Tuning a minibinder against a YqaJ domain protein

Our target was a YqaJ viral recombinase domain-containing protein, possibly just one domain of it, with this sequence: MKGTLIKRASSLDAVSIESPMTGLGIPDVNYTHGWIECKALKAWPKGAEANPVRFPHAWTKEQQVWGYRREKRGGISLVCCKVSSTWFFFSATTLKVNNLWDNMTRPEMYQWSLKVFEKSLPQKELCEFLKSPYQI

We began from this 71-residue minibinder: MRFTVSPRFLVLAAYLPGAVRVVIYDRRAGGPAATRDRAATPENREETLLRLLERMLARARRLDREARRRQ

Structure prediction before any mutation:
Amino acid sequence: MKGTLIKRASSLDAVSIESPMTGLGIPDVNYTHGWIECKALKAWPKGAEANPVRFPHAWTKEQQVWGYRREKRGGISLVCCKVSSTWFFFSATTLKVNNLWDNMTRPEMYQWSLKVFEKSLPQKELCEFLKSPYQI
Amino acid sequence: MRFTVSPRFLVLAAYLPGAVRVVIYDRRAGGPAATRDRAATPENREETLLRLLERMLARARRLDREARRRQ
């Protein structure tokens, strides 16, 4: 999923940061305007309509704090979750202040996301979103 | 905020950065039937959300009636 994101956002210099040296919480992907932390699931878990969807290798406290702090200081720090073929993007602040880290049902992922892309990740629409993700 | 219109349709509302959002969620489809966002400031977001929510609840009730008629 991260490879597709980098390819579709290549015009914004999206690159993988695969080797964080420590537990600093730095997100997986950097691009011209900010940072994106990525997680994926192949399918919706059974019970996702009523129970929180859990991701393997859930976000560390350091990752949660890093993103929140970055946004508080005026930066862009997004969280991208791909489940099945659907791509959800969230503000790190939204996840922190509403206690949503690894704690959303399927309906809640639609409720709280900044943007959702179904089935595909179209380059033009993705890049438009990534340049100004907090504007509607 | 969450409103159950019927066993099939939920209406979900959120405050997002710089905006309010209302989603009509279709439990049979496992996804939204409609999503509407409106720009909002901290000062007006409550009023903005309530206006949007009223319209979306009415829309969800129409969708529910239409869905039930086909059954």

The site centred on the target's helical residues R106, P107, Y110, Q111 and W112 and the adjoining S113 and L114, with E49, S91, Y134 and I136 around them. The binder met it mainly with its strands. Nothing was measured in a lab: every structure and outcome here was computed.

The first step was P17I. The binder's P17 sat in a loop, resting against the target's S91, L114 and Y134. The model predicted greatly impaired binding, and we kept the starting design. The variant had no reliable pose to inspect, but proline restricts the backbone, and isoleucine may have failed to hold the loop in shape.

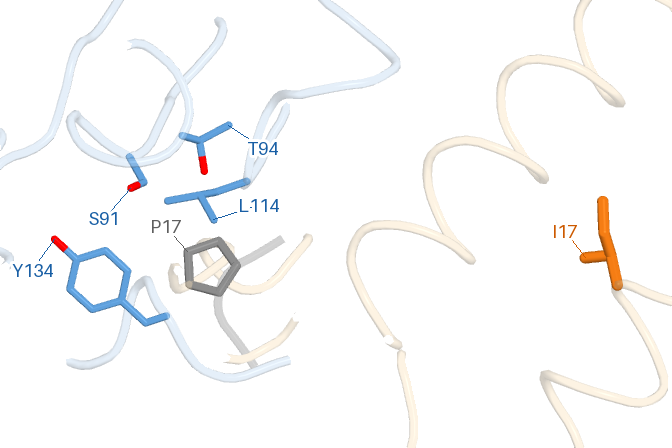
P17I laid onto the earlier pose, with the old side chain gray, the new one orange and the target's S91, T94, L114 and Y134 blue. The close-ups each come from a single predicted structure, whose polar contacts are dashed; some don't hold up in repeat predictions, and the text doesn't count them.

Next came V23Y/P32L. The binder's V23, on the third strand, grazed the target's Y110 and Q111, while P32, on the fourth, lay against Y110. The pair was predicted to be highly detrimental and was dropped. The model could not place this binder with confidence. Crowding around Y110 seemed plausible, though neither replacement could be blamed individually.

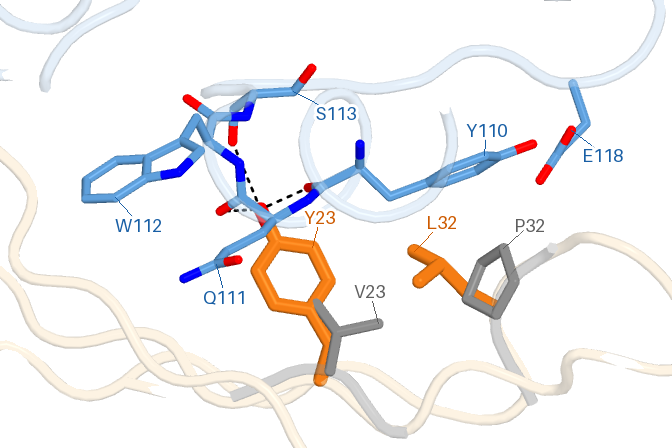
V23Y/P32L beside the target's Y110, Q111, W112, S113 and E118.

With A14I we came to the binder's second strand, where alanine nestled against the target's Q111 and W112. The variant was predicted to be much looser than the best design so far, and we set it aside. Again no dependable pose emerged. Perhaps the strand lay so close to the target that a methyl group fitted and a branched side chain did not.

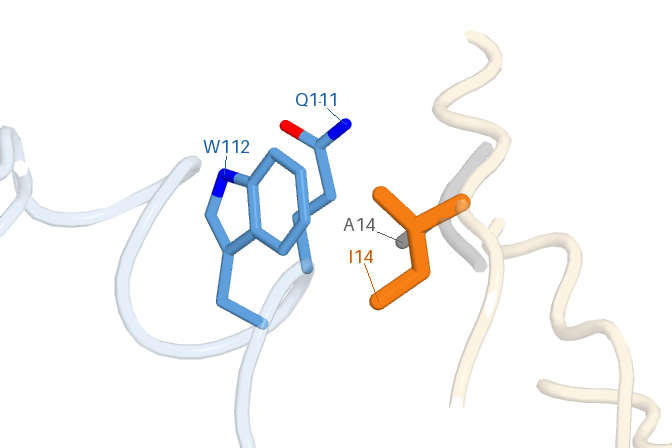
A14I beside the target's Q111 and W112.

R27A replaced a loop arginine of the binder that only brushed the target's E49. Per the model, binding moved upward, and this became the best design so far. Alanine brushed E49 just as lightly, so the contacts did not explain the gain. The arginine had formed no steady salt bridge, and there may have been little to lose by removing it.

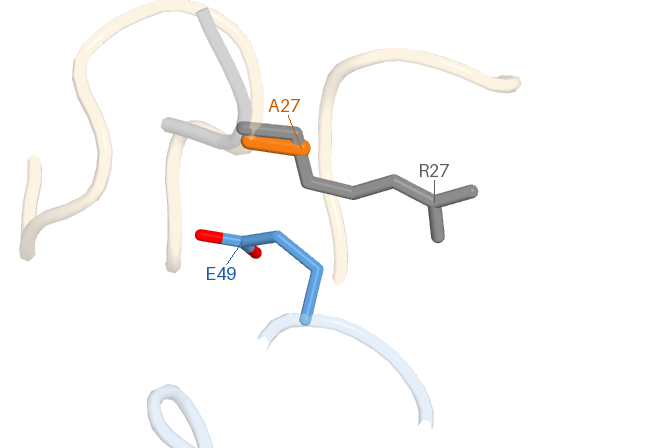
R27A near the target's E49.

Then came A13Q/A14L, on the second strand. The binder's A13 hydrogen-bonded through its backbone to the target's Q111, and A14 touched Q111 and W112. Predicted affinity ended up far lower, with no trustworthy pose, and the pair was discarded. This fitted the idea that position 14 had little room, although the glutamine could also have contributed.

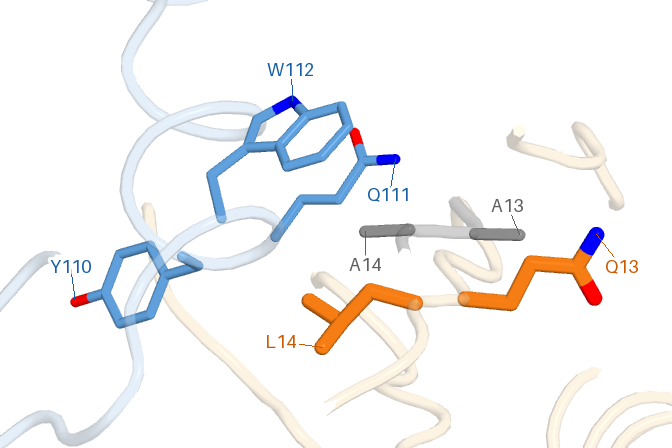
A13Q/A14L beside the target's Y110, Q111 and W112.

A39N put a polar amide on the binder's fourth strand, where alanine leaned on the target's I136. In the prediction it came out about level with the best design so far, so alanine stayed. Asparagine scarcely reached I136. The binder's L16 picked up that residue, while P17 lost the target's S91, so the changes may have roughly cancelled.

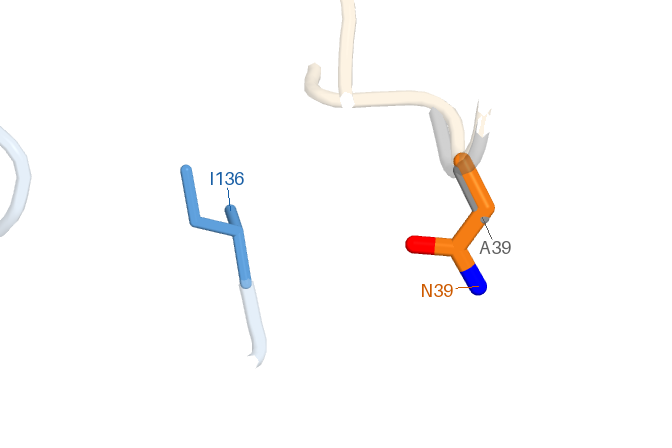
A39N near the target's I136.

On the same strand, D37Y replaced an aspartate that made only glancing contact with the target's I136. The model reported impaired binding, and we did not keep it. Yet tyrosine hydrogen-bonded to the backbone of the target's L114 and lay against L114 and I136, and the binder's L16 also reached L114. These contacts did not account for the loss, a reminder that touching more of a target need not improve a design.

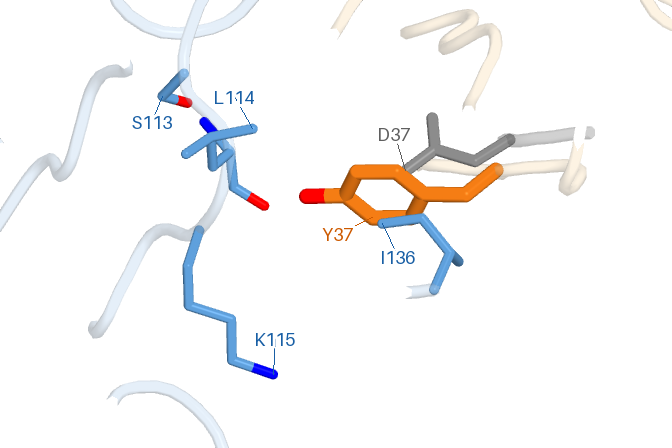
D37Y beside the target's S113, L114, K115 and I136.

G31R gave a side chain to a fourth-strand glycine of the binder that hardly met the target's Y110. It was predicted to be beneficial and was carried forward alongside R27A. The arginine now packed against Y110. Its long chain and flat guanidinium group suit an aromatic ring, and that added contact probably explained the gain.

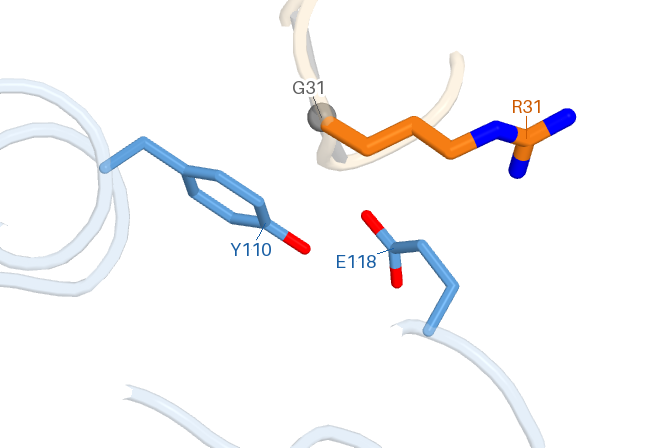
G31R beside the target's Y110 and E118.

E47R reversed a charge on the binder's helix, at a position with no lasting target contact. Predicted binding was on par with the best design so far, and glutamate stayed. Arginine made no lasting contact either, presumably because the position lay away from the interface.

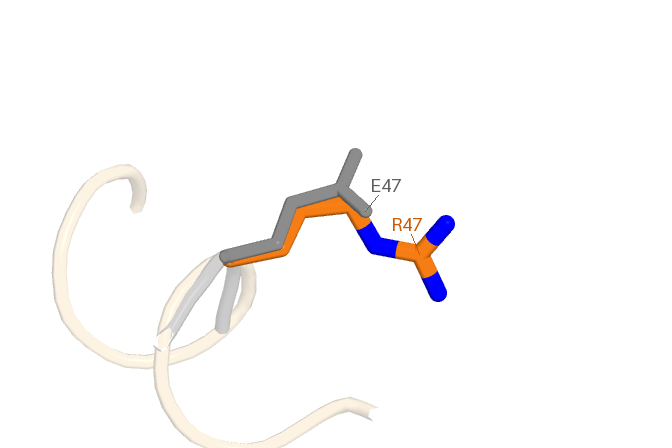
E47R, with no target residue close enough to draw.

R2K exchanged one positive side chain for another on the binder's first strand, where arginine had no consistent partner on the target. Modelled binding moved neither up nor down to any real degree, and the replacement was not adopted here. Lysine found no partner either, so there was apparently little to change.

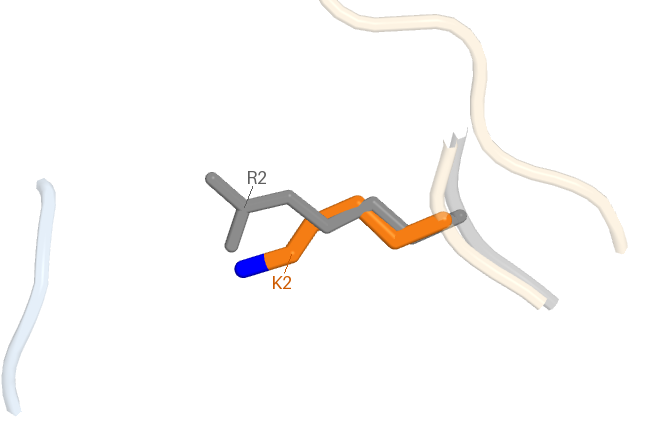
R2K, with no target residue within drawing range.

Y25H concerned the binder's third strand, where tyrosine hydrogen-bonded to the target's E49 and packed against E49, P107 and Y110. It left predicted affinity far lower, and tyrosine stayed. Histidine kept the hydrogen bond and the P107 contact but lost the other packing, and the pose shifted. The binder's M1, L12 and A13 lost their contacts with the target's Q111, while its R2 found the target's N103 and E108. I took this to mean that the larger ring helped seat the whole binder, which the hydrogen bond alone could not do.

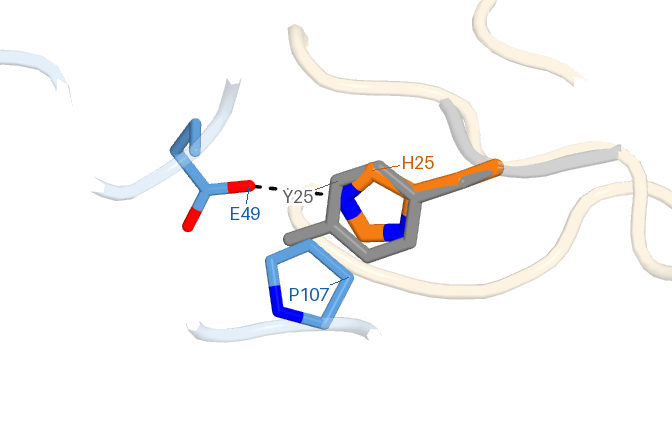
Y25H with the target's E49 and P107, the old binder laid onto the new pose.

A13L enlarged the binder residue whose backbone bonded to the target's Q111. It was predicted to come out behind the best design so far and was dropped. The backbone bond survived, and the binder's R21 gained one to the backbone of Q111, but P17 came away from the target's S91, L114 and Y134. The extra bulk may have nudged the strand and displaced the loop beyond it.

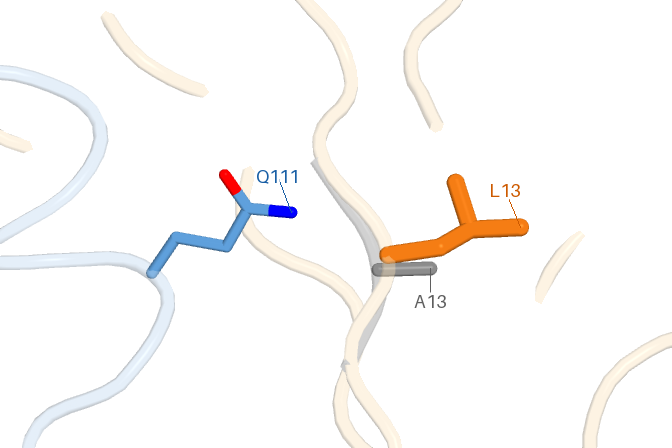
A13L beside the target's Q111.

Then we had R2K/R21K. The binder's R2 had no steady contact, whereas R21, on the third strand, hydrogen-bonded to the backbone of the target's Y110, S113 and L114, and also to the S113 side chain. The model predicted improved binding, and both replacements joined the best design so far. K2 still had no partner. K21 kept the bonds to Y110 and S113, gave up L114 and packed against Q111, while the binder's L16 took over from P17 against L114. Since R2K alone had been neutral, R21K probably supplied the gain, perhaps because lysine's compact charged tip fitted better among the backbone carbonyls.

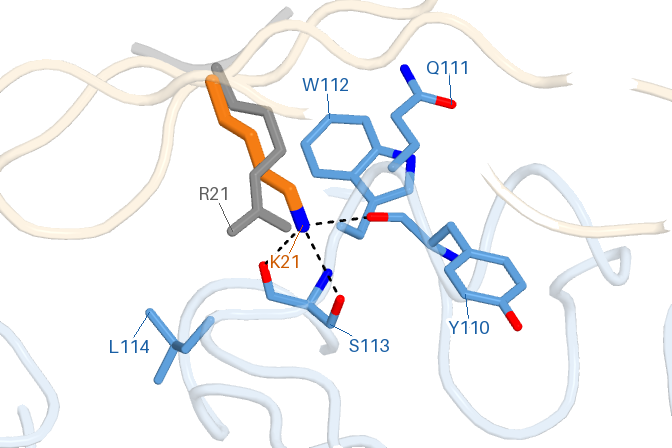
R21K beside the target's Y110, Q111, W112, S113 and L114.

A27F returned to the binder loop where alanine skimmed the target's E49. It was predicted to be roughly neutral, so alanine remained. Phenylalanine did pack against E49, and the binder's K2 formed a salt bridge with the target's E108, but M1 lost its backbone bond to the target's Q111. Gains and losses may have balanced, and bulk as such seemed tolerable here.

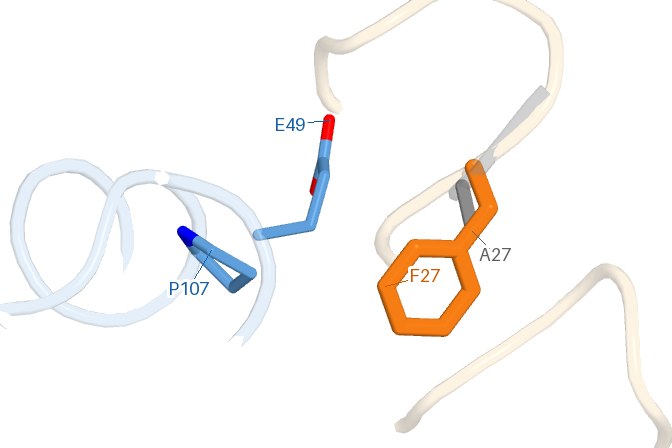
A27F near the target's E49 and P107.

D37H revisited the binder's aspartate, which by now rested against the target's I136. The model put it on par with the best design so far, and aspartate stayed. Histidine made the same contact, suggesting that this position needed no negative charge and could take a small ring, though tyrosine had fared worse on an earlier design.

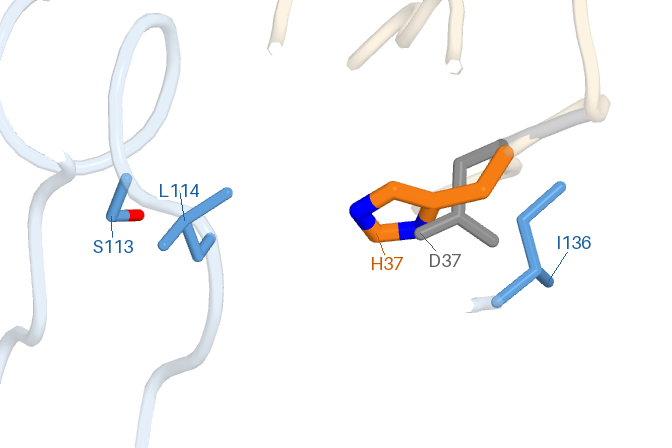
D37H beside the target's S113, L114 and I136.

K21R/A27K replaced the binder's lysine that bonded to the target's Y110 and S113 and lay against Q111, together with the alanine near the target's E49. Per the model, binding moved sharply downward, and neither was kept. R21 regained its bond to the target's L114 but lost the Q111 packing, and K27 merely grazed E49. The binder's P17 displaced L16 on L114 and lost S91, while L10 touched the target's P107. Undoing R21K probably cost something, and a positive residue at 27 may have too, but this step could not separate them.

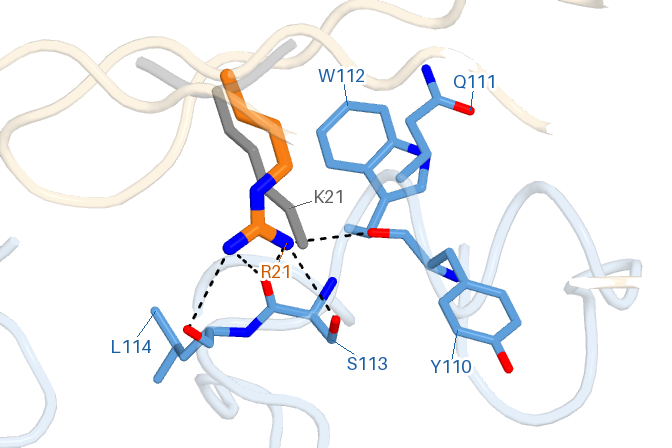
K21R beside the target's Y110, Q111, W112, S113 and L114.

The best design overall carried R2K/R21K/R27A/G31R. It had a confidently modelled interface and was predicted to bind far better than the start: MKFTVSPRFLVLAAYLPGAVKVVIYDARAGRPAATRDRAATPENREETLLRLLERMLARARRLDREARRRQ

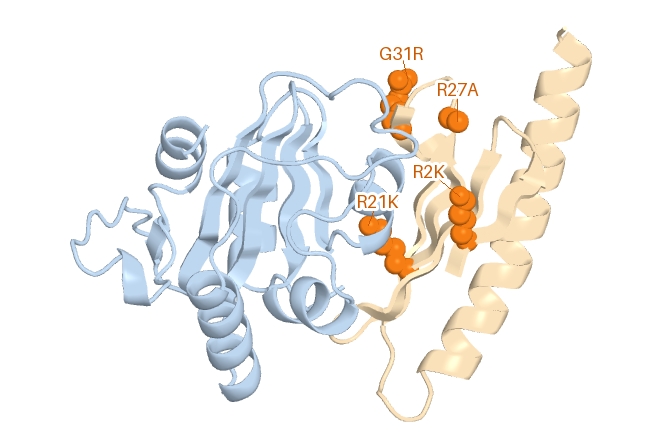
The final complex, with the target pale blue, the binder pale orange and the side chains that differ from the start as orange spheres.

So what did this target want? The predictions favored a binder lying close along the target's P107 to L114 stretch, with backbone hydrogen bonds from binder residues M1 and A13 to Q111 and from G30 to R106. On the binder, they favored small alanines at 13 and 14, proline at 17 against the target's S91 and Y134, and lysine at 21 for the backbone of Y110 and S113. They also favored tyrosine at 25, spanning the target's E49, P107 and Y110, and arginine at 31, joining the binder's P32 on Y110. The binder's L12, L16 and A19 supplied hydrophobic packing but were never varied.

Binder position 27 did best uncharged, while 2, 39 and 47 tolerated the replacements tried. The predictions argued against bulk at 13 or 14, giving up the proline at 17, shrinking the ring at 25, tyrosine at 37 and the V23Y/P32L pair.